The target was a spore coat protein U-like protein from Pseudoxanthomonas, possibly a single domain of it. Its binding site was a mostly hydrophobic surface of strands and adjoining loops.

Target sequence: MNRTLRCGLLMATVFAVSVIPEARAGSVSGNIDATITIGTGCSVTNGTLNGGQNQFGSVDFGEHALLVNNIDADAAAATGGGPIQVTCSLALGYAVGIDYGQHATGNQRRMALGVLDSIDYGLFKDPARTQPWGPIGSGSEMLGLIAVATAFDVPVHGRVPPQGVSGIKLPGVYTDTVVMTVAW

Starting design, a helical minibinder of 93 residues: NDDDEEEERRRVHRIVKRRFRALSDQGFDILKRFARQIIREHGDDELGRLARRLLRRIERFQAQEEIDEEALDELAEAFVDFVFKLDEVRRSQ

The two are predicted to dock like this:
Amino acid sequence: MNRTLRCGLLMATVFAVSVIPEARAGSVSGNIDATITIGTGCSVTNGTLNGGQNQFGSVDFGEHALLVNNIDADAAAATGGGPIQVTCSLALGYAVGIDYGQHATGNQRRMALGVLDSIDYGLFKDPARTQPWGPIGSGSEMLGLIAVATAFDVPVHGRVPPQGVSGIKLPGVYTDTVVMTVAW
Amino acid sequence: NDDDEEEERRRVHRIVKRRFRALSDQGFDILKRFARQIIREHGDDELGRLARRLLRRIERFQAQEEIDEEALDELAEAFVDFVFKLDEVRRSQ
Repeated sequence: MNRTLRCGLLMATVFAVSVIPEARAGSVSGNIDATITIGTGCSVTNGTLNGGQNQFGSVDFGEHALLVNNIDADAAAATGGGPIQVTCSLALGYAVGIDYGQHATGNQRRMALGVLDSIDYGLFKDPARTQPWGPIGSGSEMLGLIAVATAFDVPVHGRVPPQGVSGIKLPGVYTDTVVMTVAW
Repeated sequence: NDDDEEEERRRVHRIVKRRFRALSDQGFDILKRFARQIIREHGDDELGRLARRLLRRIERFQAQEEIDEEALDELAEAFVDFVFKLDEVRRSQ
């Protein structure tokens, strides 16, 4: 009995003596905690999140009536205004790969209009479009070093080649999604 | 300044050594793949020779069950030599 009552009740009795209802000035105090976490590895600095998934960028080939010539476009980062950029800490080398998307035949990427039609396209590491992108481990990934600089651009040069003999495709918006992976 | 370049080289060597201590097997595999790519592209020129040396130092370092400080120093030196030459070659183009 005595063990459980002796500390708590004495503290409460002291505060009950201060029953002046008319406090003049008051204050409220609280903490603001500041926290930063510095991780190791690589991240895409100019991407966004959409529904909890990373969005790194897009390639928009624009609008065309016939597909009888090469149509070239470069990837822009999701935040706009430039190429996809990766920043790394404590990494010496990196690998970047791009998969073949959701509508490929073998290694040939395709944008699709639902199930009705598709358009072949390529993604390339170089502006001349001679070095295709592939997944990590394919031999067509991008490899590099980070010793002095902590950031690098990931160049993605797209091309829609002429489509069939006539270049005629069903009207509509053709889409595909590819997954870019950065390993270190 | 030649003194400034030598001091920067020593600073990079210390940083690189620290990074190699913590590098994962994946990190080493990426470096070996990059070195092999440079060997294919450069053959027996100086950059190709430095890439071969780096590859051998990585393999020797990984063969150790415990960190060998001499092997780590040699690995870091090989990496620094390779990176500085790579940067020189790329700036001249």

All structures and binding effects described here were computed, not measured. In the starting model, binder helix 1 lay against target L90–L92, helix 2 crossed L92–A95, L143–L145 and A183–W184, and helix 4 met L92, L145 and A147. A script chose the binder substitutions, and each candidate was built on and compared with the current lead, initially the starting design.

F34V+V83I changed a helix 2 ring lying on target L143, G144 and L145, and a helix 4 valine resting on target A147. The pair was flagged for a predicted affinity loss. V34 kept L143 and L145 but lost G144, while I83 only grazed L145 and A147. Thinner coverage of this stretch may explain the loss, though neither substitution was tested alone.

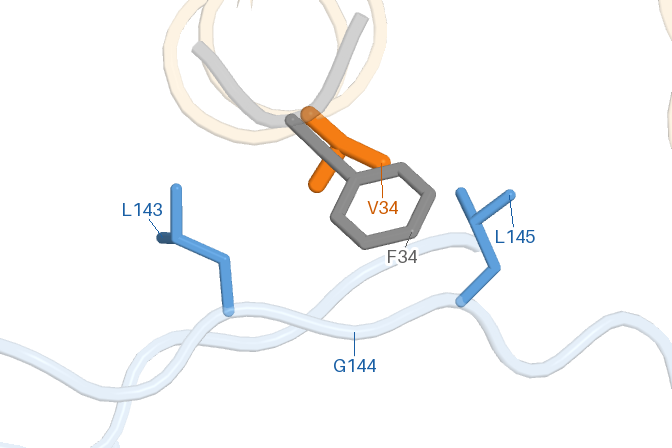
F34V with target L143, G144 and L145, showing the old side chain in gray, the new one in orange and target residues in blue. The close-ups each come from a single predicted structure, whose polar contacts are dashed; the discussion ignores those that don't recur across predictions.

R33E+L86A replaced a helix 2 arginine that brushed target A95, I136, G137, E141 and L143, and a helix 4 leucine that brushed target L145. According to the structural model, binding decreased. E33 settled against L143, and A86 made no lasting contact. Either a negative charge near target E141 or the shorter side chain at 86 could have been responsible.

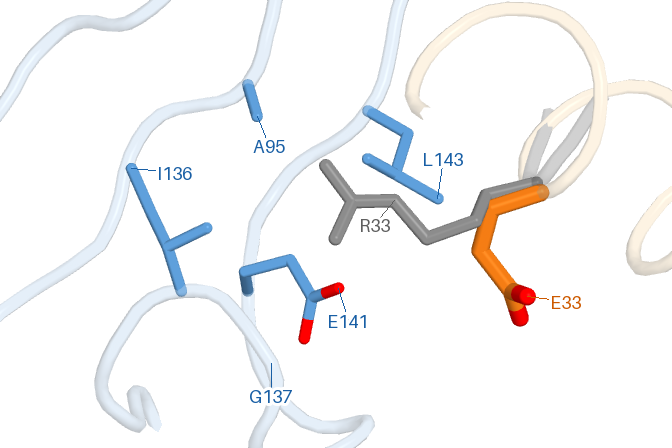
R33E with target A95, I136, G137, E141 and L143.

S24M+I30W altered a loop serine at the edge of target W184 and a helix 2 isoleucine seated on target G93, Y94, A95, A183 and W184. The computed call on binding was strongly unfavorable. The candidate could not be placed reliably, so its contacts were unknown. Tryptophan was plausibly too large for the isoleucine's seat, although M24 may have contributed.

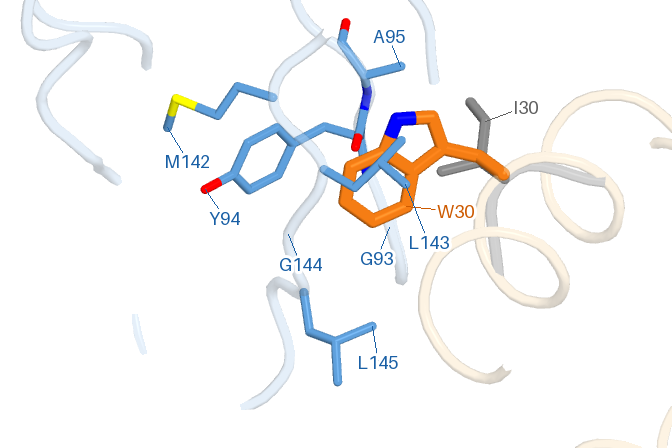
I30W, laid onto the earlier design's pose, with target G93–A95 and M142–L145.

V83H put histidine in place of the helix 4 valine on target A147. It was flagged for a predicted affinity gain and became the current lead. H83 rested on the same alanine, so the contacts did not explain the improvement.

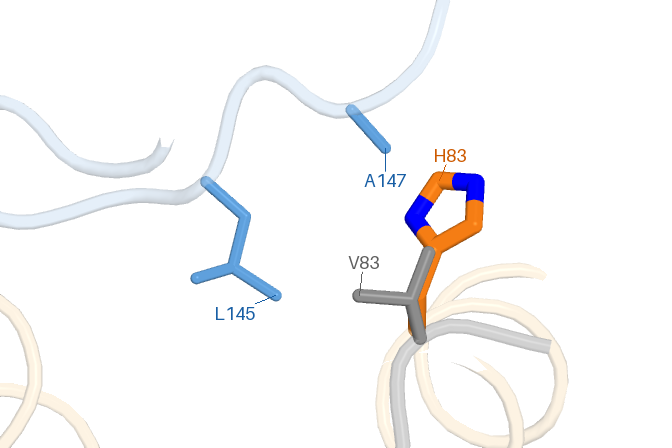
V83H with target L145 and A147.

R19F+R33W exchanged two arginines for aromatics. In the current lead, R19 on helix 1 lay against target L90 and L92 and hydrogen-bonded to the backbone of A91, I146 and A147, while binder R33 formed a salt bridge with target E141. According to the model, binding decreased sharply, and no reliable pose emerged. Phenylalanine cannot supply arginine's side-chain hydrogen bonds, but the bulk of W33 was another possible cause.

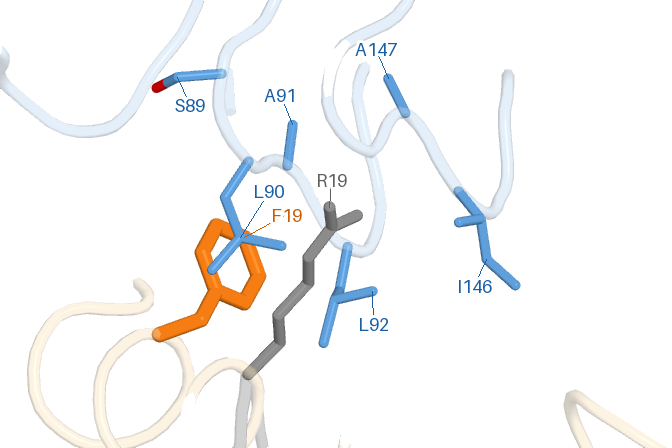
R19F with target S89–L92, I146 and A147.

R57A+E65D changed a helix 3 residue and a loop residue, neither in sustained contact with the target. The predicted effect on binding was neutral, and the pair was not kept. The new residues also stayed off the interface, which probably accounted for the tolerance.

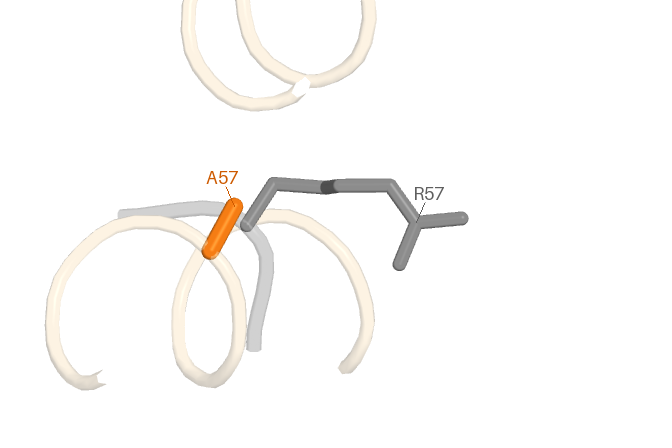
R57A, with no target residue near enough to be drawn.

F20A+R33N shortened a helix 1 residue resting on target L92 and the arginine paired with target E141. The flag was for little change in predicted affinity, and the current lead stood. A20 only grazed L92, and N33 grazed E141 and L143. Binder R19 lost hydrogen bonds to target A91 and A147, as did binder Q26 to target W184. New packing by binder F79 on target I146 and binder H83 on target L145 may have compensated.

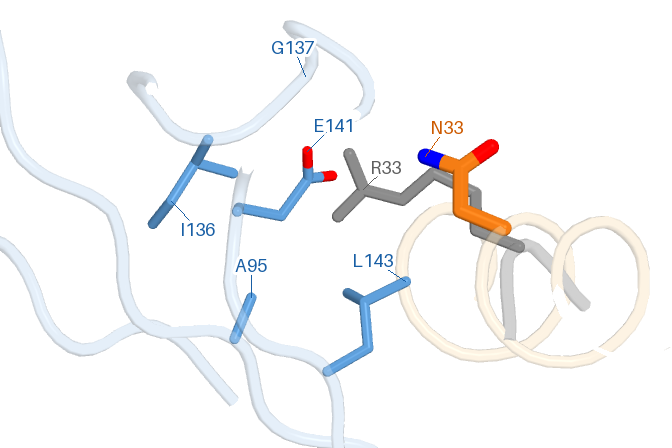
R33N with target A95, I136, G137, E141 and L143.

E8V+F79D replaced a helix 1 glutamate that skimmed target V148 and a helix 4 ring set against target L92, L145 and A147. Modelled binding fell steeply. V8 had no stable contact and D79 scarcely reached L92. Binder R19 also lost its bond to target A91, while binder H83 picked up target L145. A carboxylate replacing a ring among hydrophobic residues was the likelier cause, though it was not isolated.

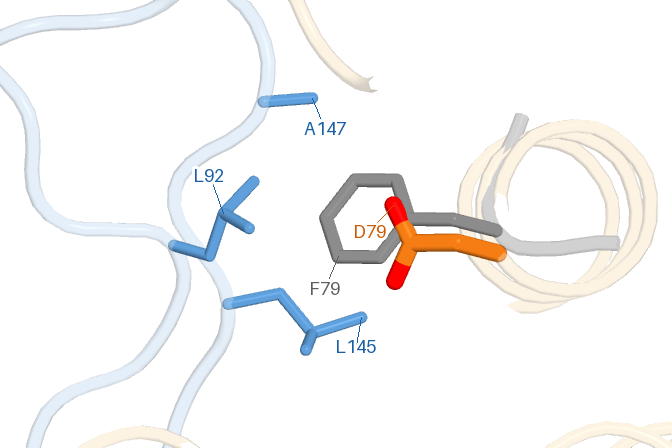
F79D with target L92, L145 and A147.

S24G removed the loop side chain that lightly touched target W184. The computed call was neutral, and the substitution was not carried forward. G24 made no persistent contact, suggesting that the serine's touch had contributed little.

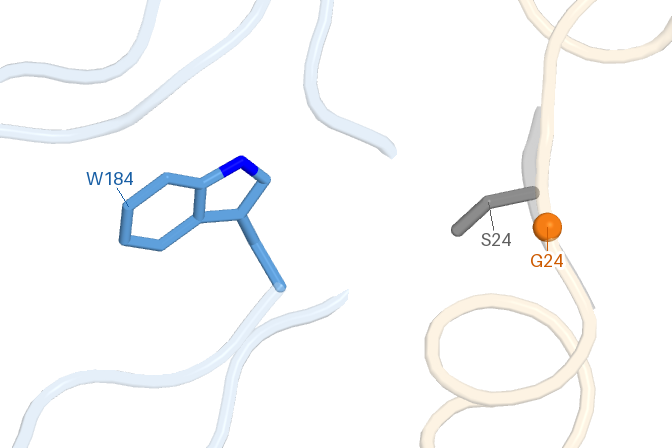
S24G with target W184.

G27Y added a ring to helix 2 where glycine had just reached target W184. It was flagged for a large predicted affinity loss. Y27 packed against W184 and binder H83 gained target L145, but hydrogen bonds from binder R19 to target A91 and A147 and from binder Q26 to target W184 disappeared. The ring may have wedged the binder out of position.

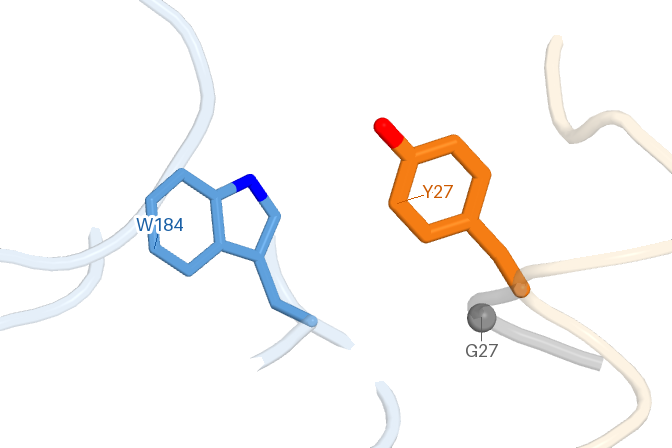
G27Y with target W184.

G27V placed a smaller, branched side chain at the same glycine beside target W184. According to the structural model, binding decreased. V27 contacted target G93 and W184, while binder I30 lost target A183. Binder R19 traded its bonds to target A91 and A147 for one to L90 and packing on T40. Both substitutions at 27 added local contact yet scored as setbacks, suggesting that there was little room for a side chain.

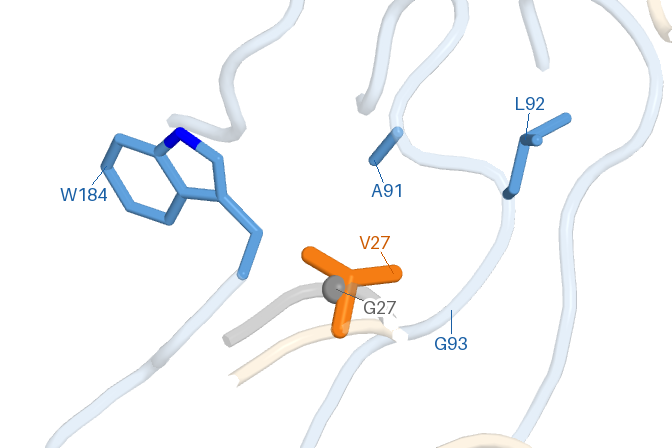
G27V with target A91, L92, G93 and W184.

F79Y added a hydroxyl to the helix 4 ring on target L92, L145 and A147. The computed call on binding was favorable, and this candidate became the current lead. Y79 kept that packing and hydrogen-bonded to the backbone of target L92 and I146, while binder R19 switched a bond from target A91 to L90. Tyrosine probably helped by satisfying backbone polar groups without giving up the ring's hydrophobic fit.

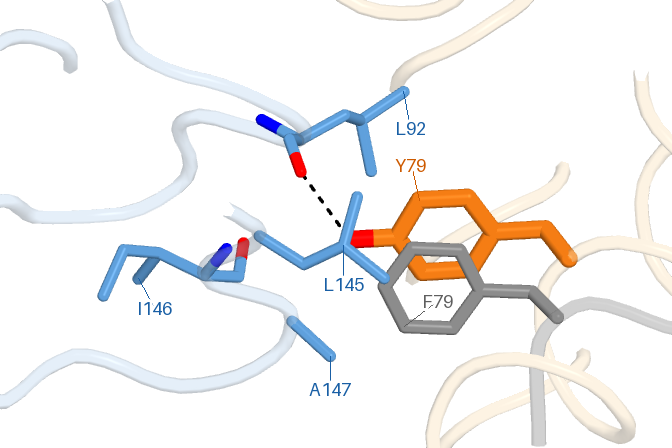
F79Y with target L92, L145, I146 and A147.

R19K+H83V changed the arginine that lay on target L90 and L92 and bonded to the L90 backbone, and reverted the histidine on target A147. Predicted affinity was flagged as essentially unchanged, so the current lead stayed. K19 kept the packing and bonded to the backbone of target A91 and A147, and V83 met target L145 and A147. Binder I15 gained target V148, but binder L23 lost target L92, and binder Y79 lost target L145 and its bond to I146. These gains and losses may have cancelled.

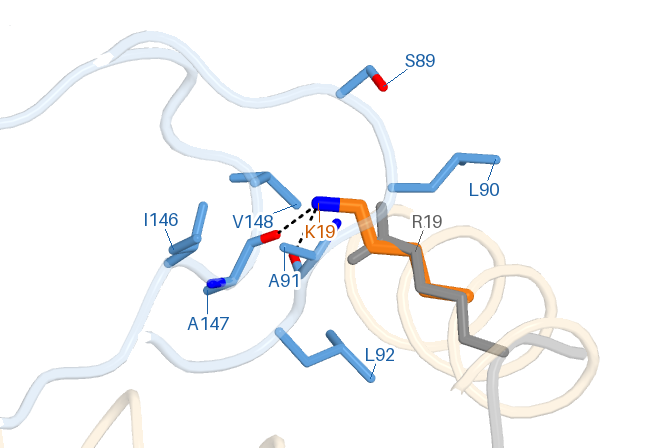
R19K with target S89–L92 and I146–V148.

L31F+R33L altered two helix 2 residues, the leucine on target L92 and the arginine paired with target E141. The model predicted much weaker binding. F31 contacted target L145 instead, and L33 lay on target L143. Binder L23 lost its packing on L92, and the bonds from binder R19 and Y79 to target L90 and L92 vanished. The larger residue at 31 may have unseated the binder from this loop, but its effect could not be separated from that of L33.

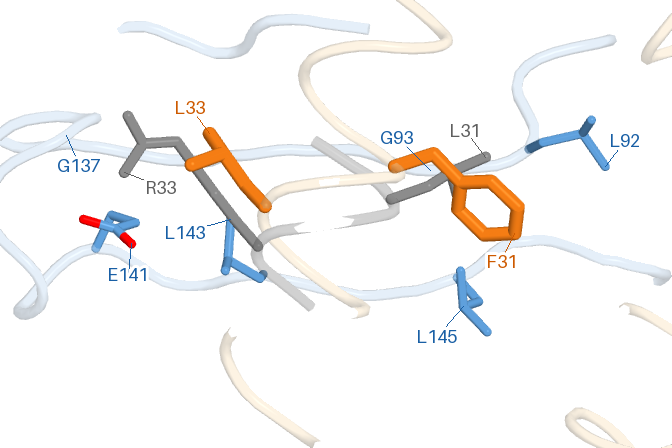
L31F+R33L with target L92, G93, G137, E141, L143 and L145.

R33F changed only the arginine salt-bridged to target E141. The computed call on binding was unfavorable. F33 merely skimmed target L143, binder Q37 gained contact with that leucine, and binder R19 moved its bond from target L90 to A91. A bulky nonpolar group with little to pack against probably suited this partly polar edge poorly.

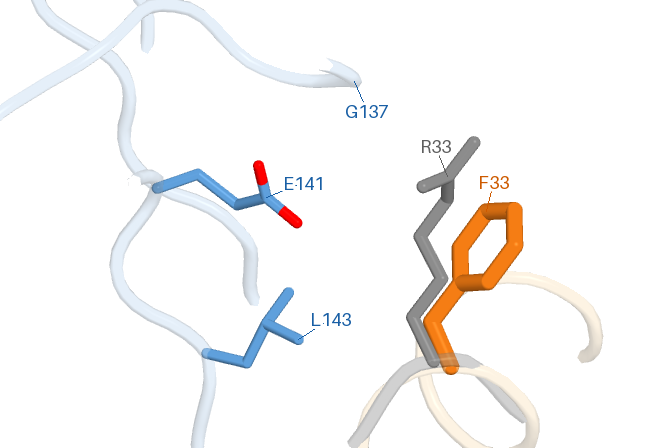
R33F with target G137, E141 and L143.

I15Y+V16A changed neighbors on helix 1, an isoleucine that grazed target L90 and A147 and a valine resting on target L92. The pair was flagged for a predicted affinity gain and became the current lead. Y15 hydrogen-bonded to the backbone of target L90 and A91 and packed against L90, L92, A147 and V148. A16 only brushed L92, and binder R19 lost its bond to L90. Tyrosine bridging the two target loops was a plausible reason, perhaps with alanine making room, but neither was tested alone.

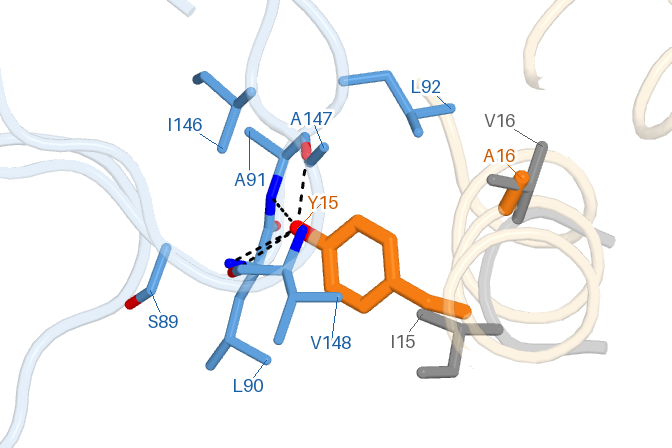
I15Y+V16A with target S89–L92 and I146–V148.

R33S put a small polar residue in place of the arginine paired with target E141. According to the model, binding was about the same, and arginine was retained. S33 lost the salt bridge and only grazed target L143. The bridge therefore seemed dispensable, and the R33F penalty more likely came from the ring itself.

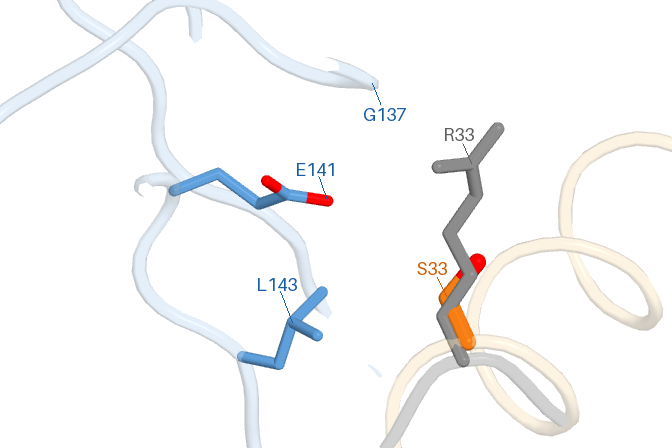
R33S with target G137, E141 and L143.

L86Y enlarged a helix 4 leucine that by then packed against target L145. The computed call on binding was strongly unfavorable. Y86 still contacted L145, but binder Y79 no longer did, and binder R19 regained its bond to target L90. The new ring may have disturbed how helix 4 sat on L145, although the contacts hardly explained so large a loss.

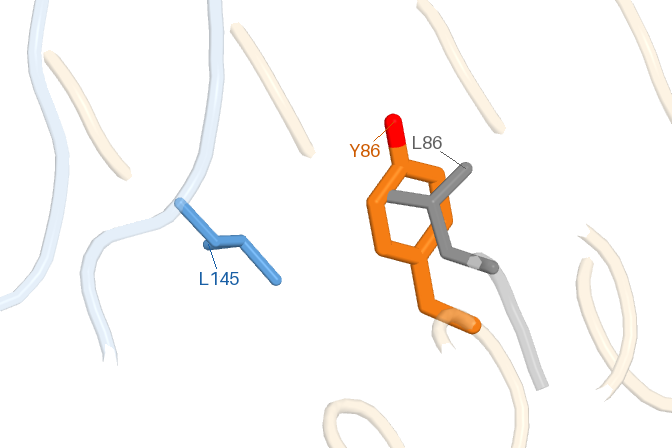
L86Y with target L145.

The best design overall carried I15Y+V16A+F79Y+V83H. It was predicted to bind far better than the starting design, and its interface was modelled with confidence.

Final sequence: NDDDEEEERRRVHRYAKRRFRALSDQGFDILKRFARQIIREHGDDELGRLARRLLRRIERFQAQEEIDEEALDELAEAYVDFHFKLDEVRRSQ

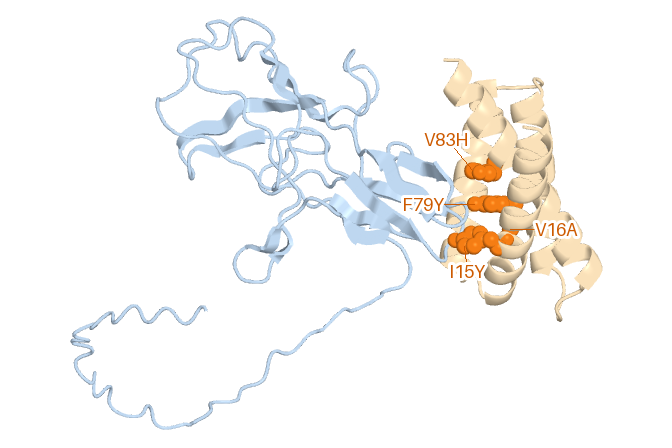
The final complex, with the target in pale blue, the binder in pale orange and side chains that differ from the start as orange spheres.

The predictions favored a binder that covered the target's hydrophobic surface around L92 and L145 while hydrogen-bonding to nearby loop backbone. Tyrosine did both jobs at binder 79 and, alongside A16, at 15. Hydrophobic side chains carried much of the rest: binder F20, L23 and L31 on target L92, binder I30 across target G93–A95, A183 and W184, and binder F34, F82 and L86 on target L145. Binder Q26 bonded to the target's W184 backbone. Position 19 appeared to suit a long basic side chain, histidine beat valine at 83 when compared alone, and 33 accepted arginine or a small polar residue.

The predictions argued against replacing binder G27 with larger residues and against aromatic rings at 33 or 86. On the less certain evidence of paired substitutions, they also disfavored extra bulk at 30 or 31, a smaller side chain at 34 and a negative charge at 79.